This site asks a binder to cover a long stretch of hydrophobic side chains, mostly on helices, while accommodating the charged residues and exposed backbone groups along its edges. The target is an HTH tetR-type domain-containing protein, and the binder is a 69-residue minibinder.

Target sequence: MDSFMELSGEKEFKDITVKDITTEAMINRATFYYHFEDIYDLLEKILSEVLLVNLDCEFYQNEELNEEAFISIFIAITNFQKSLSNRCLRGYEDTIARIIREQLEIIFYKMLLNQHPTKDEQSLKVTAVMLSWGIYGASVEWRRNGKKVSPEEFIKLAIPFSS

Starting binder: SLPLSKILKVMERLLTRVVKKARARGDPDAERLAKLIIKQIVEFFIPPDEDTDDVRREIRRVHRRVMAQ

Here is the predicted structure of the unmutated complex.
């Protein structure tokens, strides 16, 4: 248990290898690779589970995309990001961004389909992709500017211009 | 940050899936693999100053529950 924390304290997260963690855990690398393709696959599986809990995806499956839902989703994304250690955020930023955007795309697509059940599927998918990048980008901007206001206050600034 | 109960829930869900897969294969290292995953979750979500004996006790309880299945 304690040896991995010591390893991660000596290395940046992106420099940690499968050899490092399997040696620490005293398992064969073949055992690790049977379950995970690499370190990033392990990270993705962990973070996706946490993101699912944080986004409450079951709630949104049957909802339409309105202002309240949009605000709630943004807040959930900022809460997820705050729950991660600073070393994790710095070391795995690209993977975290992709996991967030992919999950947001799924949620937005479902909500848009609920709202426009007869609309062309491709149009809904393109819209969901654009919204996922937009929410992710807004979260980056909120973090960059020092969090002078709450996430709710921040995202509300954008809503009047998006209609 | 996330409450400990949510972290433990995620831990139990992921461990259950991985341990089930390892046992179906007859993998002798299923318990060590579970411990590896636990360490990663702790590293990502539990600050060192919050990694108390009580937290470790709750994590051990989750681990025992998963391995008992």
């Amino acid at each position: 248990m304690d040896s991995f924390m010591e390893l991660s304290g000596e290395k940046e997260f992106k420099d940690i290898t499968v050899k490092d963690i399997t040696t620490e855990a005293m398992i064969n690398r073949a055992t690790f690779y049977y379950h995970f393709e690499d370190i990033y696959d392990l990270l993705e599986k962990i973070l996706s589970e946490v993101l699912l809990v944080n986004l409450d995806c079951e709630f949104y499956q049957n909802e339409e995309l309105n202002e309240e839902a949009f605000i709630s989703i943004f807040i959930a994304i900022t809460n997820f990001q705050k729950s991660l250690s600073n070393r994790c955020l710095r070391g795995y930023e690209d993977t975290i961004a992709r996991i967030i955007r992919e999950q947001l795309e799924i949620i937005f697509y479902k909500m848009l389909l609920n709202q426009h059940p007869t609309k062309d599927e491709q149009s809904l998918k393109v819209t969901a992709v654009m919204l996922s990048w937009g929410i992710y980008g807004a979260s980056v901007e909120w973090r960059r500017n020092g969090k002078k206001v709450s996430p709710e206050e921040f995202i509300k600034l954008a809503i009047p211009f998006s209609s | 940050s996330l409450p400990l109960s949510k972290i433990l829930k995620v831990m139990e869900r992921l461990l259950t899936r991985v341990v089930k897969k390892a046992r179906a294969r007859g993998d002798p290292d299923a318990e060590r693999l579970a411990k590896l995953i636990i360490k990663q979750i702790v590293e990502f979500f539990i600050p060192p100053d919050e990694d108390t004996d009580d937290v470790r006790r709750e994590i051990r309880r989750v681990h025992r529950r998963v391995m008992a299945q």

All structures here are modeled, and each verdict on binding is a prediction drawn from them, not a measurement.

At the start, the binder's first helix runs from target V53 past E49 to Y34 and H35. Its second helix runs from target M26 and I27 toward L47 and L84. Mutations are always in the binder, and each mutant is built on and compared with the incumbent, the best design so far.

## Mutant 1

D27N, D29L and F44A together are predicted to be strongly deleterious. In the incumbent, the two loop aspartates rest against target T31 and I27, while F44, on the second helix, sits among target F13, L43, I46, C88 and Y92. Alanine would probably leave that pocket underfilled, but the mutant has no reliable bound model, and no single mutation can be blamed.

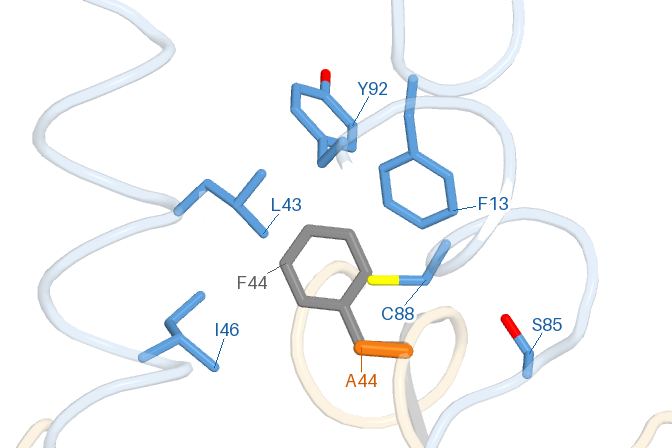
F44A near target F13, L43, I46 and Y92, with the old side chain gray, the new one orange and target residues blue. Throughout, dashed lines are the polar contacts of just the one model drawn; the text goes by what most predictions agree on, which may be fewer bonds.

## Mutant 2

Combining R17E, A22Y and F45Y is also predicted to be strongly deleterious. R17E puts a negative charge where arginine pairs with target E49. A22Y adds bulk near target H35, and F45Y brings a hydroxyl to a ring lying against target L47, V50 and L84. Repulsion, crowding and a buried polar group are all plausible costs, though the mutant's placement is too uncertain to tell.

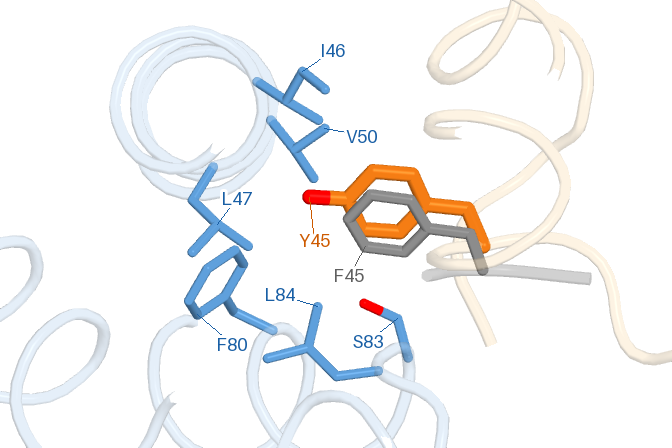
F45Y with target L47, V50, F80 and L84.

## Mutant 3

For L2E, L14I and R17M, the prediction is deleterious. Near the binder's N-terminus, glutamate gives up leucine's packing against target V50 and N54. On the first helix, methionine cannot replace the salt bridge to target E49, although I14 touches that residue and still meets target I46. The losses at positions 2 and 17 seem the likelier causes.

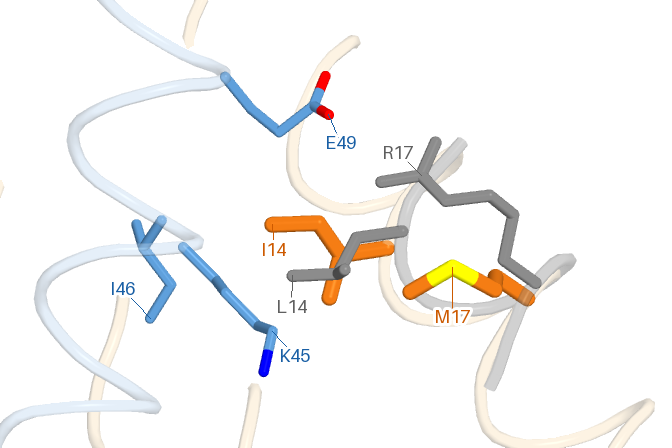
L14I and R17M beside target K45, I46 and E49.

## Mutant 4

K39Q is predicted to be neutral, so the starting design remains the incumbent. On the second helix, lysine forms a salt bridge with target E24, hydrogen-bonds to the backbone of target M1 and leans on target F4. Glutamine keeps only the F4 contact, suggesting that those polar interactions add little net benefit.

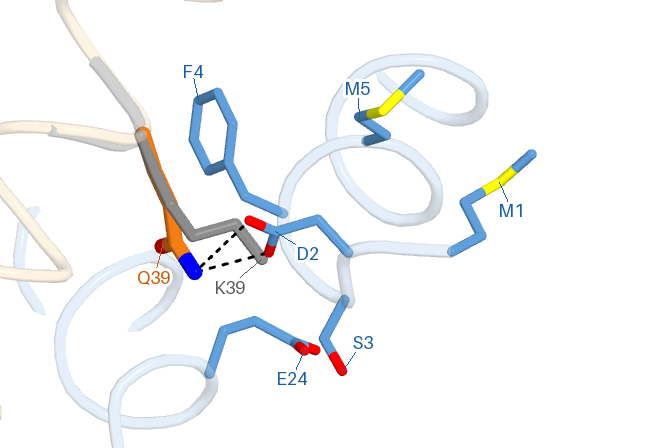
K39Q with target M1, F4 and E24.

## Mutant 5

R32I alone is predicted to be strongly deleterious. Early in the second helix, arginine lies along target M26 and I27 and hydrogen-bonds to the M26 backbone. Isoleucine reaches only I27, and binder L36, Q40 and F44 lose packing too. Its branch close to the backbone may disturb how the whole helix sits.

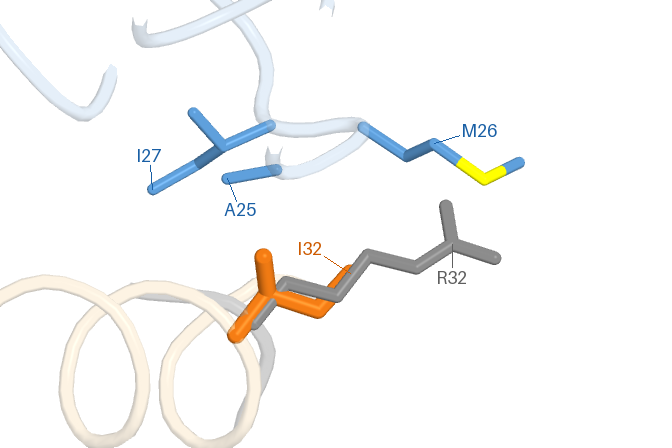
R32I beside target A25, M26 and I27.

## Mutant 6

F44L is predicted to be beneficial and is carried forward. Leucine keeps phenylalanine's contacts with target L43, I46 and C88 but leaves F13 and Y92, and its backbone hydrogen-bonds to target R87 instead of S85. A medium-sized hydrophobic side chain may let this end of the second helix settle more comfortably while still occupying the pocket.

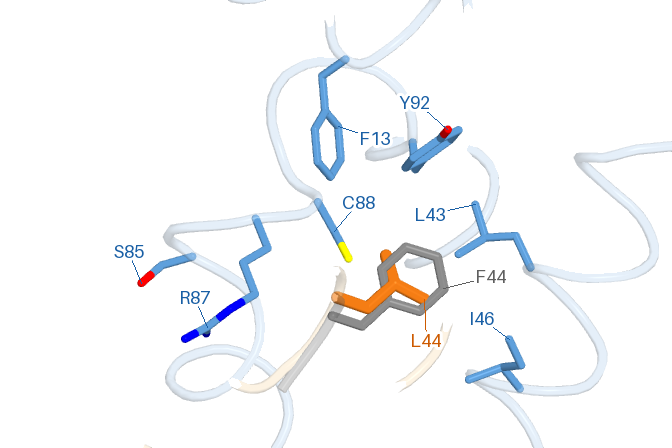
F44L among target F13, L43, I46, R87 and C88.

## Mutant 7

The predicted effect of D29I is strongly deleterious. The aspartate sits against target I27 in the loop joining the first two helices, and with isoleucine there the binder cannot be placed with confidence. Aspartate often supports turns that suit branched hydrophobic residues poorly, so loop shape is a possible cause.

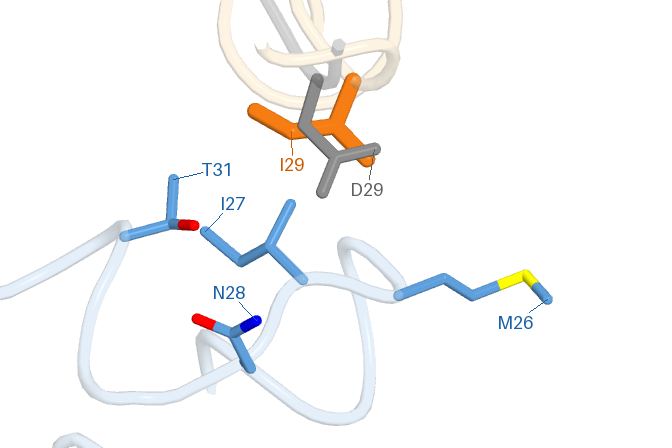
D29I near target M26, I27, N28 and T31.

## Mutant 8

I46W, predicted to be beneficial, joins F44L in the incumbent. In the loop after the second helix, isoleucine only grazes target R87, whereas the larger indole reaches target L7. Elsewhere, binder S1, L2 and K35 gain contacts with target K82, F80 and F4 respectively, while binder K9 and L14 lose some packing. The benefit may therefore reflect a broader adjustment of the interface.

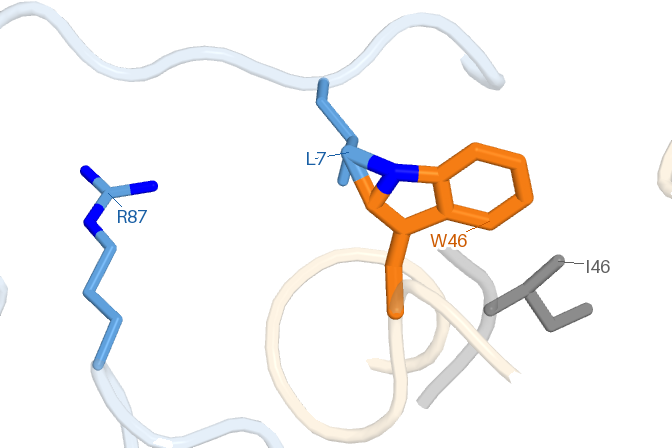
Binder I46W with target L7 and R87.

## Mutant 9

With L14A, the prediction is strongly deleterious. The incumbent's leucine only brushes target I46, and alanine makes no lasting contact, so direct packing hardly explains the size of the effect. Binder D27 also loses a hydrogen bond to target T31. Perhaps L14 helps hold the binder's own helices in position.

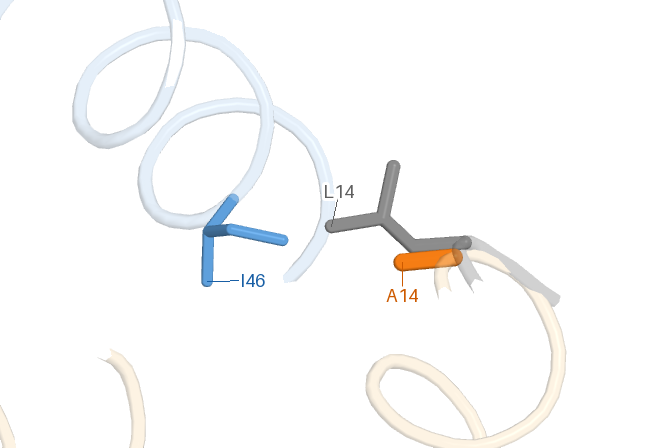
L14A opposite target I46.

## Mutant 10

D29N, L36W and K39W are jointly predicted to be strongly deleterious. Asparagine stays against target I27 and adds a hydrogen bond to target T31. W36 gains target L42 but loses leucine's contacts with target T22, I27 and F32, while W39 gives up the salt bridge to target E24. Since K39Q tolerates losing that bridge, excess bulk or an altered loop seems more likely to be responsible.

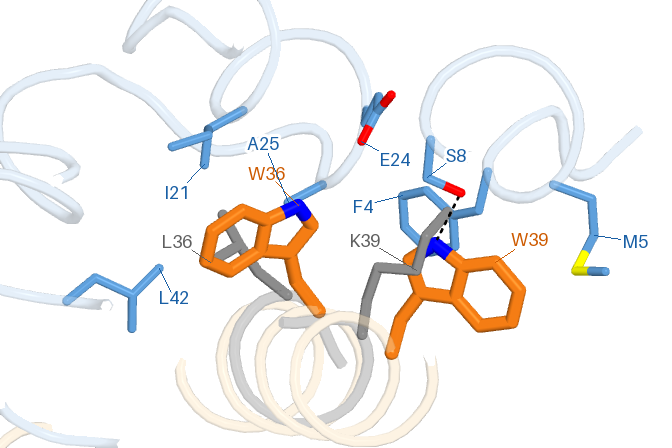
L36W and K39W with target F4, S8, I21, E24, A25 and L42.

## Mutant 11

V18Q, K39Y and Q40W are predicted to be neutral as a set, and none is kept. Q18 replaces valine's packing on target H35 with a hydrogen bond. Y39 trades the salt bridge for contacts with target M5, E6 and L7. W40 extends beyond glutamine's partner, target L42, to F13, I16, I21 and L43. The added contacts do not explain the unchanged result, and gains may be offsetting costs.

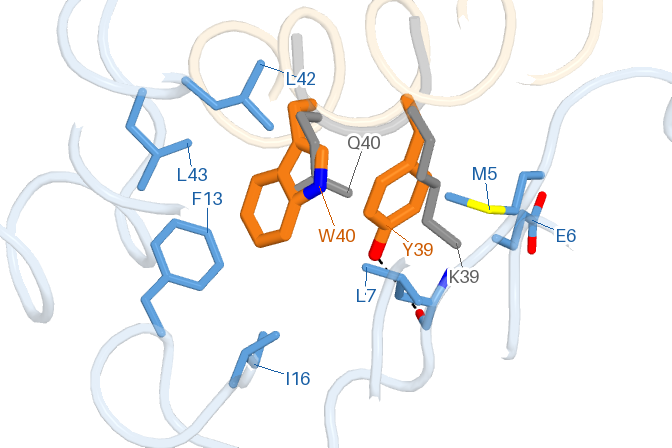
Q40W and K39Y among target M5, L7, F13, L42 and L43.

## Mutant 12

L2V, V10A and Q40I together are predicted to be beneficial, and all three enter the incumbent. V2 retains target N54 and F80 and makes a backbone hydrogen bond to target S83. A10 touches target E49, V50 and V53, as valine does. I40 keeps target L42 and adds F4 and I46. Replacing an amide with a hydrocarbon suits that nonpolar patch, and alanine may let the first helix approach more closely, but the contributions cannot be separated.

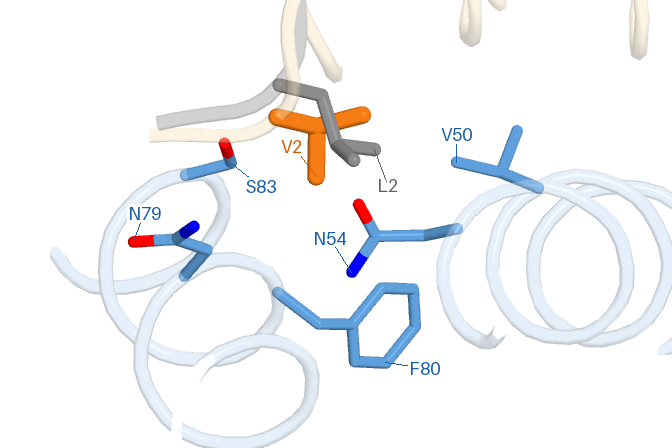
L2V near target N54, F80 and S83.

## Mutant 13

S1M is predicted to be neutral, so serine stays. The terminal serine only skims target N79, K82 and S83. Methionine packs against the latter two, and its backbone hydrogen-bonds to N79. Meanwhile, binder L44 and W46 lose their backbone hydrogen bonds to target R87, which may cancel the gain.

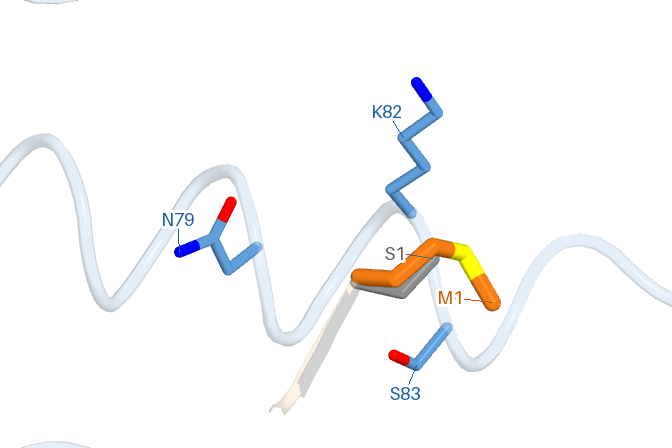
S1M with target N79, K82 and S83.

## Mutant 14

For E43V, the prediction is again neutral, leaving the incumbent unchanged. Glutamate on the second helix touches target F4 and M5, whereas valine touches target F4 and S8. The glutamate has no salt bridge in this incumbent, which may be why its charge is dispensable.

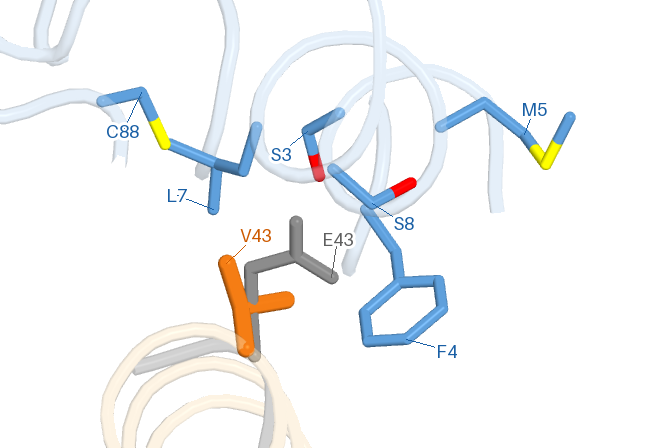
E43V beside target F4, M5 and S8.

## Mutant 15

R32L is predicted to be neutral and is not adopted. Leucine loses arginine's hydrogen bond to the target M26 backbone but still covers both M26 and I27. Set beside R32I, this suggests that shape and packing matter more here than the hydrogen bond, although the two mutants have different backgrounds.

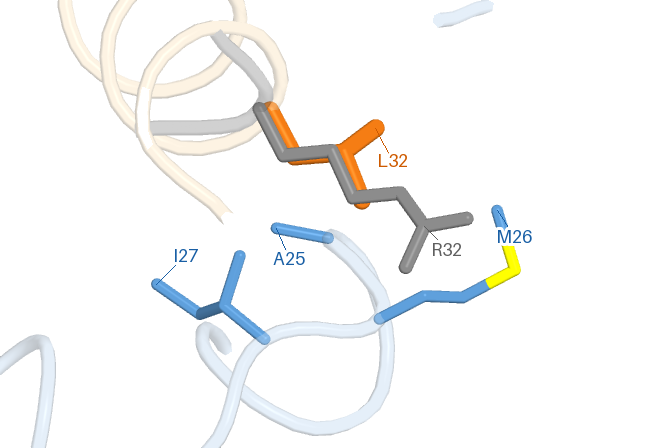
R32L beside target A25, M26 and I27.

## Mutant 16

The combination of A10V, I40Q and I41L is predicted to be deleterious. V10 has the same target partners as alanine, and L41 meets target I46 just as isoleucine does. Q40, however, retains only target L42, losing F4 and I46. Binder K6 also loses its hydrogen bond to the target N54 backbone. This fits a preference for A10 with I40, though I41L could contribute.

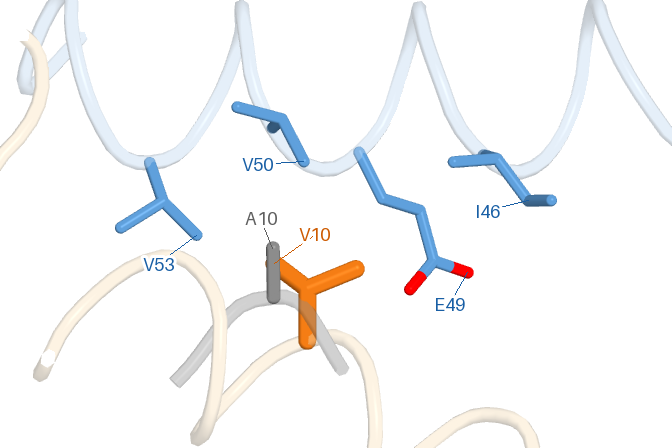
A10V facing target I46, E49, V50 and V53.

## The overall best

Mutant 12 ranks highest. It carries L2V, V10A, Q40I, F44L and I46W, and its predicted binding is far better than that of the start.

Final binder: SVPLSKILKAMERLLTRVVKKARARGDPDAERLAKLIIKIIVELFWPPDEDTDDVRREIRRVHRRVMAQ

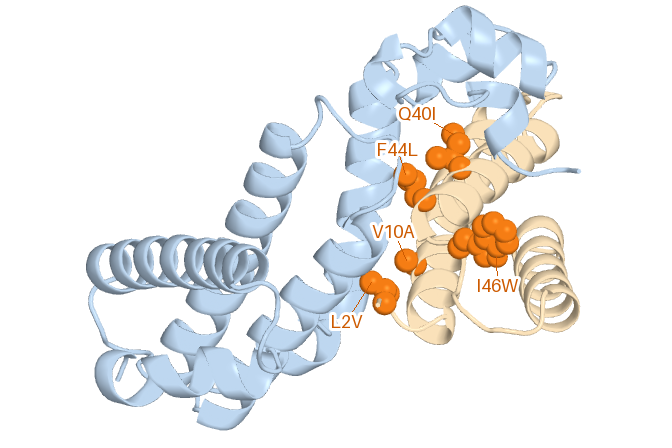
The final complex, with the target pale blue, the binder pale orange and side chains that differ from the start as orange spheres.

The predictions favor a hydrophobic second helix with side chains of moderate size. Binder L36 covers target I21 and A25, binder I40 and I41 meet target I46, and binder L44 sits against target F13, L43 and L89. Aromatic residues suit the far end, where binder F45 lies against target L47, V50, F80 and L84, and tryptophan is preferred to isoleucine at binder position 46.

Along the first helix, the favored design has a small residue at 10, leucine at 14, and arginines at 13 and 17 paired with target E49, with a nonpolar residue at 2 ahead of it. Position 29 does best as aspartate, and position 32 accepts arginine or leucine, both of which reach target M26 and I27. Positions 1, 39 and 43 tolerate the single mutations tried.

The clearest things to avoid are alanine at 14 and isoleucine at 29 or 32. Alanine at 44, tyrosine at 45, tryptophan at 36 and loss of the positive charge at 17 also look unfavorable, though each is predicted only in combination with other mutations.